# Side chain changes in a nanobody against a response regulatory domain

The surface that the starting nanobody covered was a largely hydrophobic stretch of helix, with an aspartate in the loop just before it. It belongs to the target, a response regulatory domain-containing protein. All structures and binding effects described here were computed, so however believable they look, they are predictions and not measurements.

Target sequence: MKKKLNCVLLVDDDKGTNFINQMIIKKADVAERIQTVLNGREALDFITNKGKYESAGDVFPQPMLTLLDINMPVMDGWEFLEAYHALEEHQKGKIIIVMLTTSLNPDDKTRAEGISEVSDFKNKPLSHEAFADIIKTHFPECF

Starting nanobody: EVQLVESGGGVVQPGGSLRLSCVASRIRVADVSTAWYRQTPGNQRDWLATIAPGGETAYADSVKGRFTVSRDNAKNTVYLQMNSLRPEDTALYYCRDYSHDYWGQGTLVTVSS

Backbone model:
């Protein structure tokens, strides 16, 4: 029996990109919920249930997978990772973080590989094949 | 190299219509997602509409019901049909290829009151 992810968090300031990534994830049918946010601050607030994600009856689910863009306003992907690293362990959970980039800049890849919270690094836009690879690699129970 | 060339912009009265074209080369519009954006002076580019390879479309709330994105694979062209135009639709309009962050040079739409 396939197991579904409780929530996939999409972090990208571009609503068009979020639409495309949602379509790919919906077609794969591996997630109960897809949540989009537009910058690293909103992503941090979602993960820690702060700001507009504070709920009086229900807690927004901590995502099992976060797809994180690098270049964003307010708080970029690198600034998000610094803030995420500083959280207490119970706030982090077991979130798989995959960074997405539009470039094959080896400096970005090397930097990401040096961050223990980053589980994977993929090109943007997400393809069906790249997303399947992420799920197969990090969530084999979903097959 | 991928090229996207927008055309069809111009001056139109409020309530009028325009159809923008985005002609692609070195990619097949049938195989990629293409989006339309616009930019006013001093502001960031705003996403307007996307058409996916399978023909699915999505629209920003500000243009839903007034703008329609479509594609002609034989001409390798993506269109944006803009109806019921308003002065706030005045902007430089871009098409974007989603395979990587590539943009056309833009076409200007002016809606004069």
């Amino acid at each position: 029996m396939k197991k579904k992810l409780n929530c996939v968090l999409l972090v990208d300031d571009d609503k068009g990109t979020n639409f495309i990534n949602q379509m790919i994830i919906k077609k794969a049918d591996v997630a109960e919920r897809i949540q989009t946010v537009l910058n690293g601050r909103e992503a941090l607030d979602f993960i820690t249930n702060k700001g507009k994600y504070e709920s009086a009856g229900d807690v927004f689910p901590q995502p099992m997978l976060t797809l994180l863009d690098i270049n964003m306003p307010v708080m970029d992907g690198w600034e998000f990772l610094e803030a995420y690293h500083a959280l207490e362990e119970h706030q982090k959970g077991k979130i798989i973080i995959v960074m997405l980039t539009t470039s094959l800049n080896p400096d970005d890849k090397t930097r990401a590989e040096g961050i223990s919270e980053v589980s994977d690094f993929k090109n943007k836009p997400l393809s069906h094949e790249a997303f399947a690879d992420i799920i197969k690699t990090h969530f084999p129970e979903c097959f | 190299e991928v090229q996207l060339v927008e055309s069809g912009g111009g001056v139109v009265q409020p309530g009028g219509s325009l159809r923008l074209s985005c002609v692609a080369s070195r990619i097949r519009v049938a195989d990629v997602s293409t989006a339309w954006y616009r930019q006013t002076p001093g502001n960031q580019r705003d996403w307007l509409a996307t058409i996916a390879p399978g023909g699915e479309t999505a629209y920003a709330d500000s243009v839903k019901g007034r703008f329609t994105v479509s594609r002609d694979n034989a001409k390798n062209t993506v269109y944006l049909q803009m109806n019921s135009l308003r002065p706030e639709d005045t902007a430089l309009y871009y098409c974007r290829d989603y395979s990587h962050d590539y943009w056309g040079q833009g076409t200007l739409v002016t809606v004069s009151s």

Numbering is sequential along each chain, not an antibody scheme. At the start, the binder's Y37 hydrogen-bonded to target D14, and R96 formed a salt bridge with the same aspartate. Along the target helix, binder W47 rested on K15 and G16, T50 and A58 on F19, S33 on I20, and A52 and E56 on M23. Binder Y98 lay against G16, T17 and I20, hydrogen-bonding to the backbone of the first two.

Each step changed the binder and was compared with the reference, meaning the best design up to that point.

## Step 1: T to M at position 57, A to F at position 58

These CDR2 changes ranked worse, and the starting design remained the reference. Before, A58 had packed against target F19 and T57 had only grazed it. Afterward, no reliable binding pose emerged. A phenyl ring may have been too large for the alanine's space, though the methionine could also have contributed.

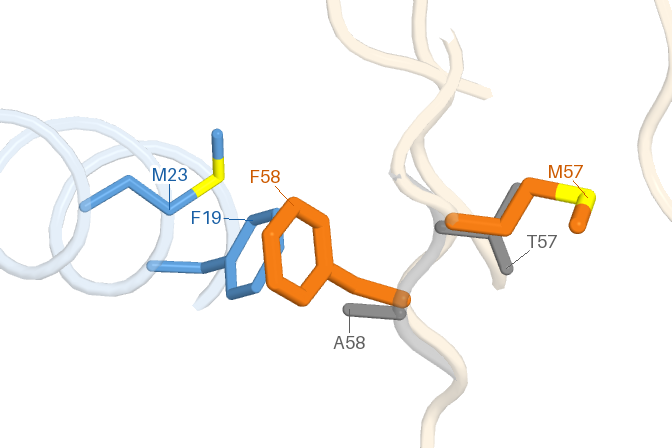
T to M at position 57 and A to F at position 58, overlaid on the earlier pose near F19 and M23, with old side chains gray, new ones orange and target residues blue. Only one of the repeated predictions is pictured each time, with dashes for its possible hydrogen bonds; only those that persist from model to model count as bonds in the text.

## Step 2: R to S at position 28, A to L at position 52

This pair was predicted to boost binding and became the reference. In CDR2, A52 had reached only target M23, whereas leucine spanned F19 and M23. Covering more hydrophobic surface plausibly outweighed the loss of binder S33's contact with I20 and E56's with M23. Position 28 in CDR1 made no lasting contact with either side chain, so its role was unclear.

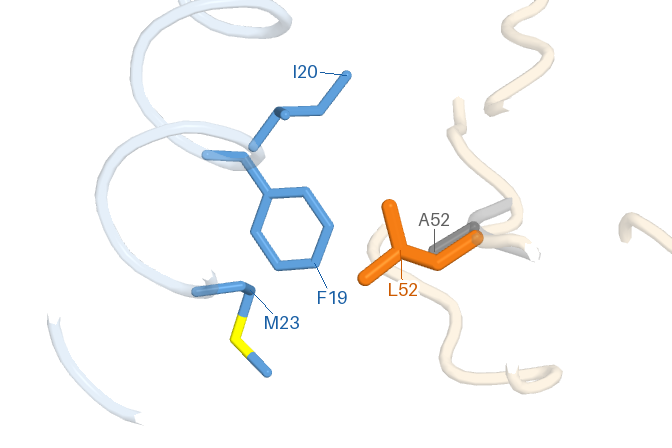
A to L at position 52, with target F19, I20 and M23.

## Step 3: A to G at position 58, Y to F at position 98

The variant ranked far better, and both changes were kept. Glycine hardly touched target F19, but the binder's framework residue W47 now packed against that ring, perhaps using room freed by the missing methyl group. In CDR3, removing the tyrosine hydroxyl left a more hydrophobic ring that retained target G16 and I20 and exchanged T17 for P125, in a loop distant in sequence. Either change could have driven the gain.

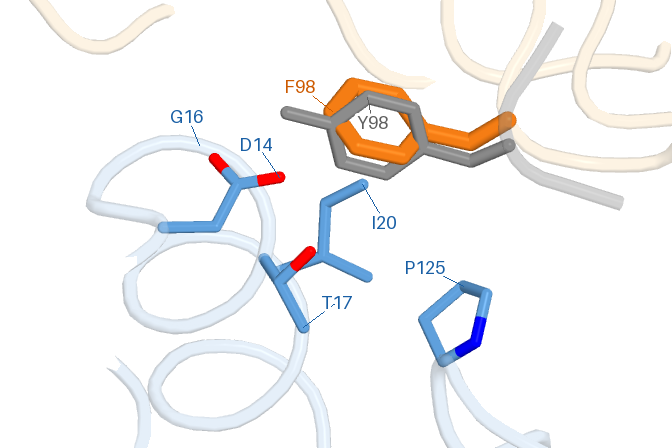
Y to F at position 98, with target D14, G16, T17, I20 and P125.

## Step 4: L to Y at position 52, T to P at position 57

Together these were computed to be strongly unfavorable and were dropped. Tyrosine kept target M23 but left F19 for K27, farther along the helix, and binder E56 gained a salt bridge to K27. That exposed charge pair apparently did not compensate for poorer hydrophobic coverage. Proline skimmed F19 as threonine had, but may also have constrained the backbone.

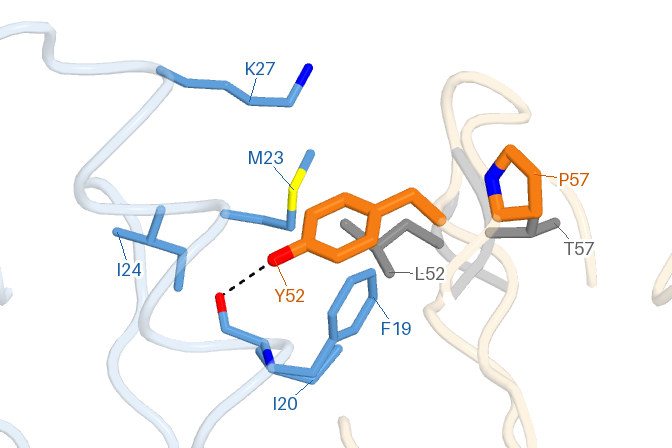
L to Y at position 52 and T to P at position 57, with target F19, I20, M23, I24 and K27.

## Step 5: S to F at position 33, G to W at position 58

Predicted binding diminished sharply, leaving the reference unchanged. S33 in CDR1 had sat against target I20, and G58 at the edge of F19. With aromatic rings at both positions, the complex had no convincing pose. Crowding against the helix was a likely cause, at either site or both.

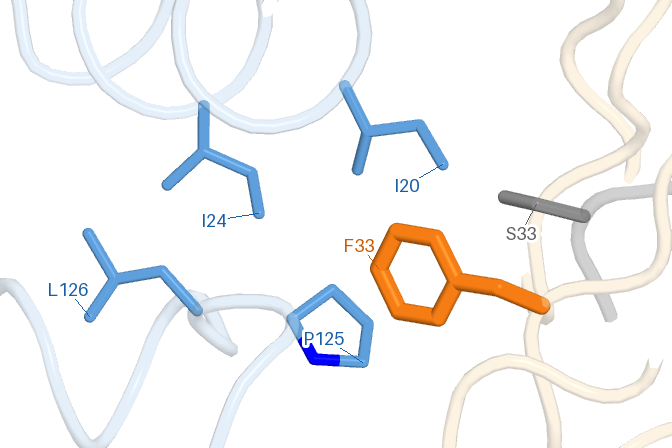
S to F at position 33, with target I20, I24, P125 and L126.

## Step 6: T to I at position 50, G to M at position 58

This combination ranked far worse and was discarded. T50 in CDR2 had packed on target F19, with G58 just brushing it, but the variant could not be placed with confidence. Although both new side chains suit a phenyl ring chemically, there may have been no room for them.

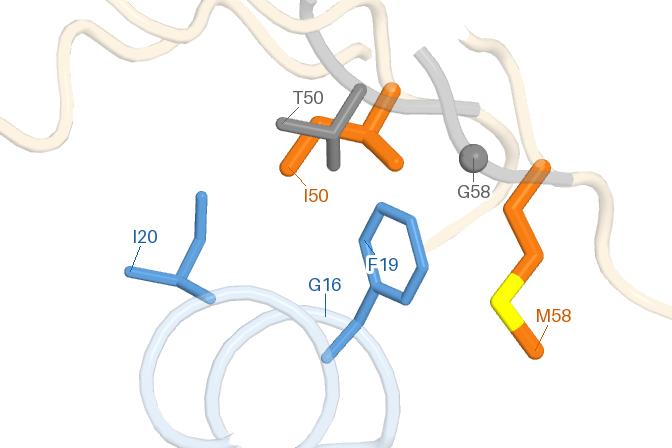
T to I at position 50 and G to M at position 58, with target G16, F19 and I20.

## Step 7: V to T at position 32, T to L at position 57, F to H at position 98, S to W at position 99

The set was computed to be favorable, and all four changes entered the reference. S99 in CDR3 had made no steady contact, while tryptophan reached target I20 and P125, both good partners for a broad, flat ring. H98 kept those same residues but gave up G16. Position 32 still had no stable contact, and position 57 still only grazed F19. The added tryptophan packing was the most obvious explanation, though it was not tested alone.

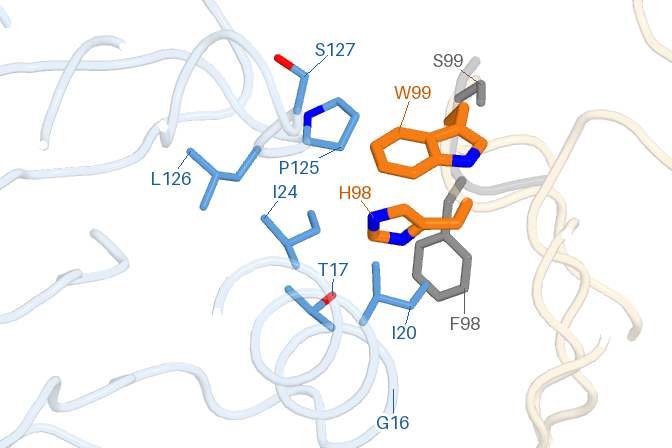
F to H at position 98 and S to W at position 99, with target G16, T17, I20, I24, P125, L126 and S127.

## Step 8: T to L at position 50, L to F at position 57

These changes ranked worse and were not retained. L50 packed against target F19 and I20, as T50 did in the reference, and F57 was as marginal to F19 as leucine had been. The contacts did not explain the decline, but the extra hydrophobic bulk found no new partners.

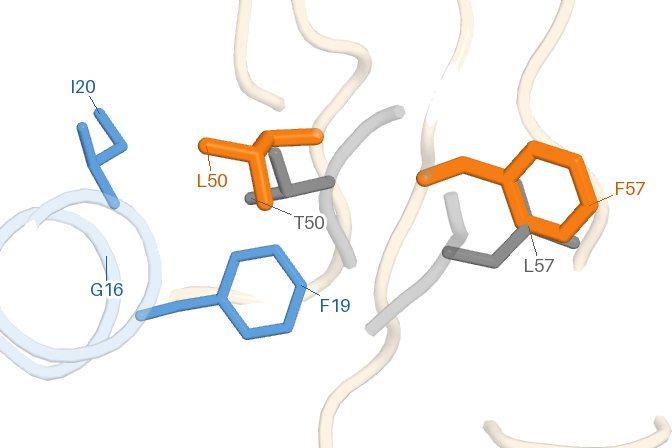
T to L at position 50 and L to F at position 57, with target G16, F19 and I20.

## Step 9: G to F at position 58, R to A at position 96, H to V at position 98, W to L at position 99

The prediction was for greatly diminished binding, so the reference stood. No dependable pose remained. Alanine could not form R96's salt bridge with target D14, smaller aliphatic groups replaced the rings that had covered I20 and P125, and position 58 gained bulk beside F19. Any of these could have been costly.

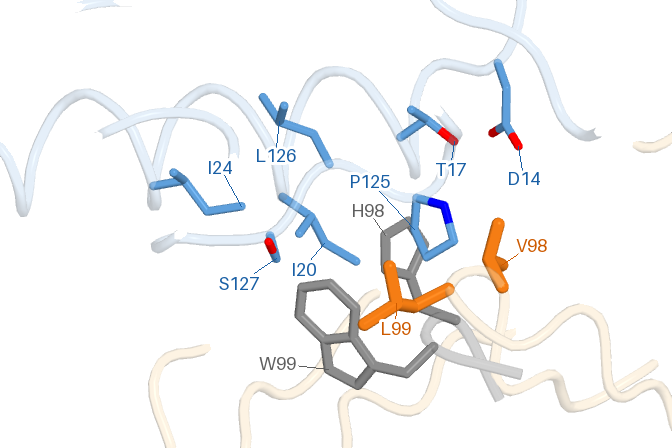
H to V at position 98 and W to L at position 99, overlaid on the earlier pose with target D14, T17, I20, I24, P125, L126 and S127.

## Step 10: L to V at position 52, G to L at position 58

This pair was computed to be highly unfavorable and was set aside. In the reference, L52 stretched across target F19, I20 and M23, while G58 scarcely met F19. The variant had no well-defined pose. Valine may have been too short for its patch, and leucine too large for the glycine's place.

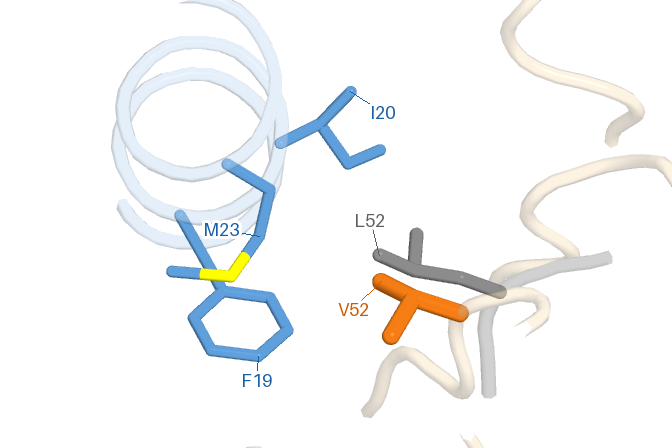
L to V at position 52, with target F19, I20 and M23.

## Step 11: L to I at position 52, G to A at position 58

Conservative as they were, these changes ranked far worse and were dropped. Isoleucine, which branches closer to the backbone than leucine, lost target I20 and only brushed F19 and M23. A58 packed on F19 again, and binder W47 lost its contact there. This reversal of what happened in step 3 suggested that even a methyl group at position 58 competed with W47.

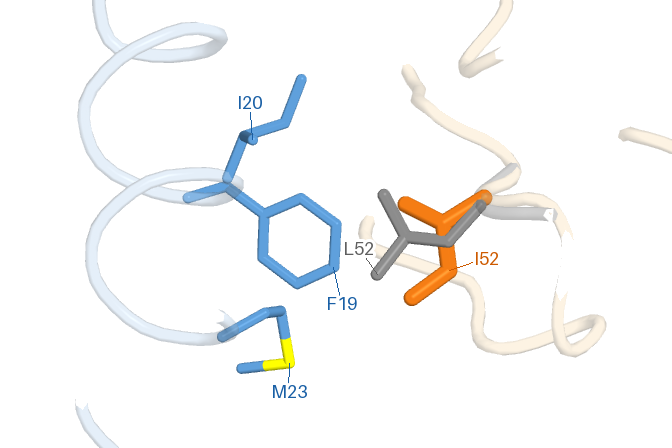
L to I at position 52, with target F19, I20 and M23.

## Step 12: S to P at position 33, L to M at position 52

Binding was predicted to get a boost, and this variant became the reference. S33 had by then only a faint contact with target I20, whereas proline's compact nonpolar ring packed against it. The flexible methionine preserved leucine's coverage of F19, I20 and M23. Binder W99 also gained target I24 and H128, suggesting that the whole interface had settled more snugly.

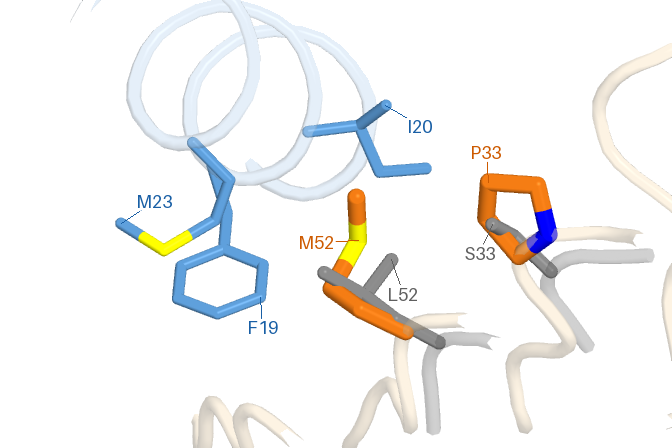
S to P at position 33 and L to M at position 52, with target F19, I20 and M23.

## Step 13: L to I at position 57, H to F at position 98

The result ranked worse, and the reference was kept. Position 57 stayed at the fringe of target F19. Where H98 had touched target I20 and P125, phenylalanine lay toward the start of the helix, on G16, T17 and I20. Binder W99 lost target S127 and H128, so the larger neighboring ring may have disturbed its seating.

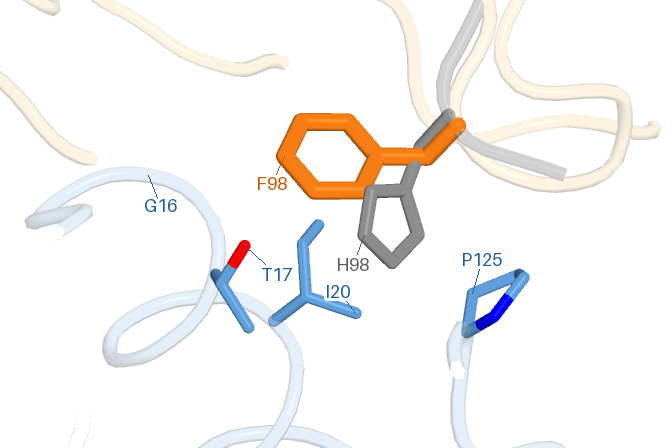
H to F at position 98, with target G16, T17, I20 and P125.

## Step 14: L to P at position 57, G to Y at position 58

These were computed to be unfavorable and were not carried forward. P57 lost leucine's slight touch on target F19. Y58 packed against that ring, but binder T50 and M52 both lost it, and T50 also lost I20. Elsewhere, binder Q44 gained a hydrogen bond to target D13 and packing on P73, and R96 hydrogen-bonded to T17. The binder seemed to have shifted, gaining peripheral contacts at the expense of central packing.

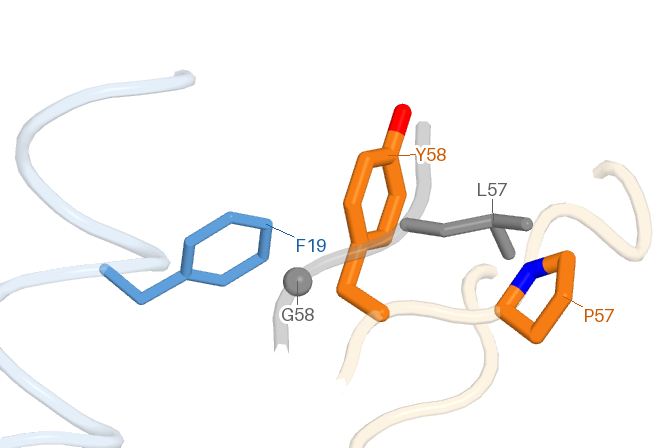
L to P at position 57 and G to Y at position 58, with target F19.

## Step 15: P to I at position 33, G to N at position 58

This variant ranked far worse and was discarded. I33 kept proline's contact with target I20, and N58 packed on F19 where glycine had hardly reached. However, binder W47 lost F19, W99 lost I24, and the salt bridge from R96 to D14 broke. Such scattered losses suggested that the added bulk had pushed the binder out of position.

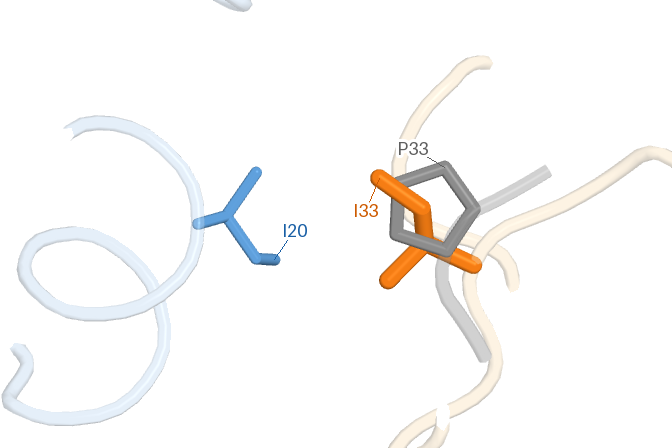
P to I at position 33, with target I20.

## Step 16: P to Q at position 33, G to Y at position 58

The changes were predicted to diminish binding severely, and the reference held. P33's packing on target I20 and G58's light touch on F19 gave way to an uncertain pose. Y58 had still allowed a pose in step 14, alongside P57, so the long, polar glutamine facing I20 may have added to the trouble.

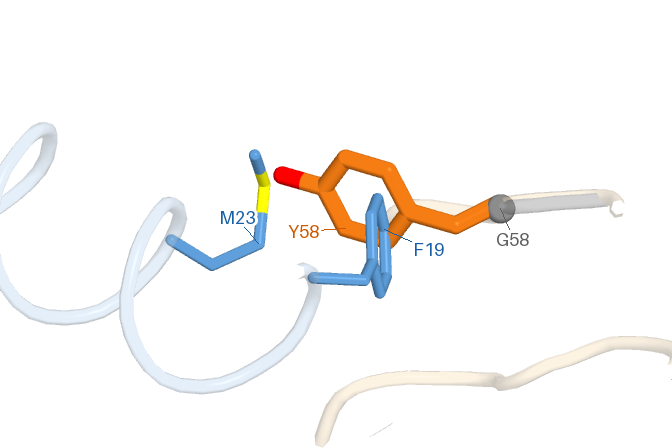
G to Y at position 58, overlaid on the earlier pose with target F19 and M23.

## Step 17: L to T at position 57, H to F at position 98

This pair ranked worse and was not adopted. Threonine, like leucine, only skimmed target F19. F98 kept target I20 and P125 and added T17, but binder W99 lost I24 and S127, and T50 lost I20. As in step 13, phenylalanine coincided with poorer tryptophan contacts, though position 57 changed both times too.

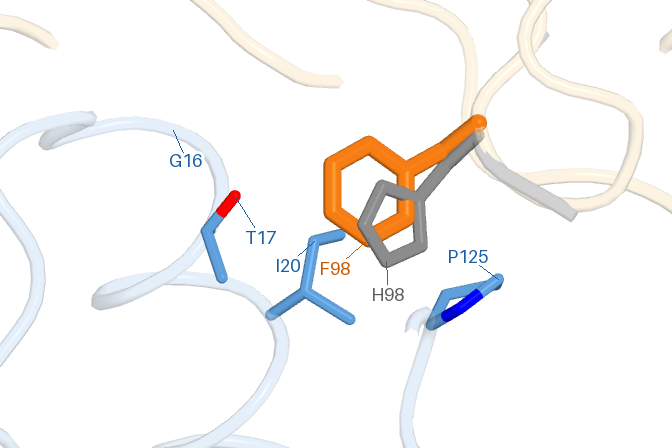
H to F at position 98, with target G16, T17, I20 and P125.

## The resulting design

The best design was the one from step 12, which ranked far better than the start and had a confidently predicted interface. It carried S28, T32, P33, M52, L57, G58, H98 and W99.

Final nanobody: EVQLVESGGGVVQPGGSLRLSCVASRISVADTPTAWYRQTPGNQRDWLATIMPGGELGYADSVKGRFTVSRDNAKNTVYLQMNSLRPEDTALYYCRDHWHDYWGQGTLVTVSS

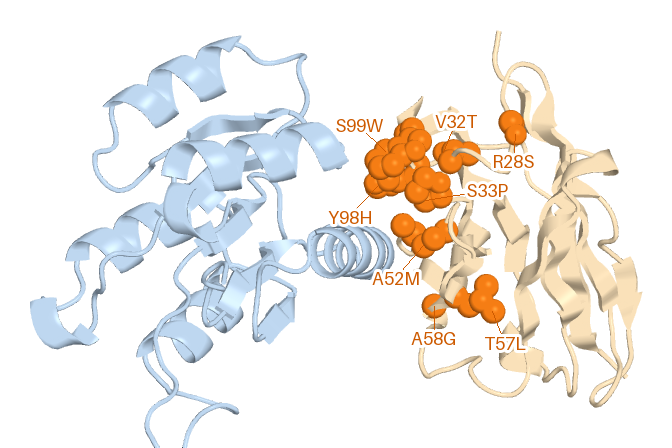
The whole final complex, with the target pale blue, the binder pale orange and side chains that differ from the start as orange spheres.

## What this target wants from a binder

The predictions favored close, uncrowded packing on target F19, I20 and M23. That meant methionine or leucine at binder position 52, compact proline at 33, threonine at 50 and framework W47 against F19. In CDR3, they favored tryptophan at 99, reaching target I24, P125, S127 and H128, with histidine beside it at 98. Binder Y37 and R96 supplied a hydrogen bond and a salt bridge to target D14 in both the starting and final designs.

The most consistent pattern was a preference for glycine at position 58, since every variant that replaced it ranked lower. The predictions also argued against valine, isoleucine or tyrosine at 52, larger residues at 33 or 50, and phenylalanine at 98 once W99 was present. Positions 28, 32 and 57 offered little or no direct contact. Because changes always came in groups, each of these preferences remains an inference.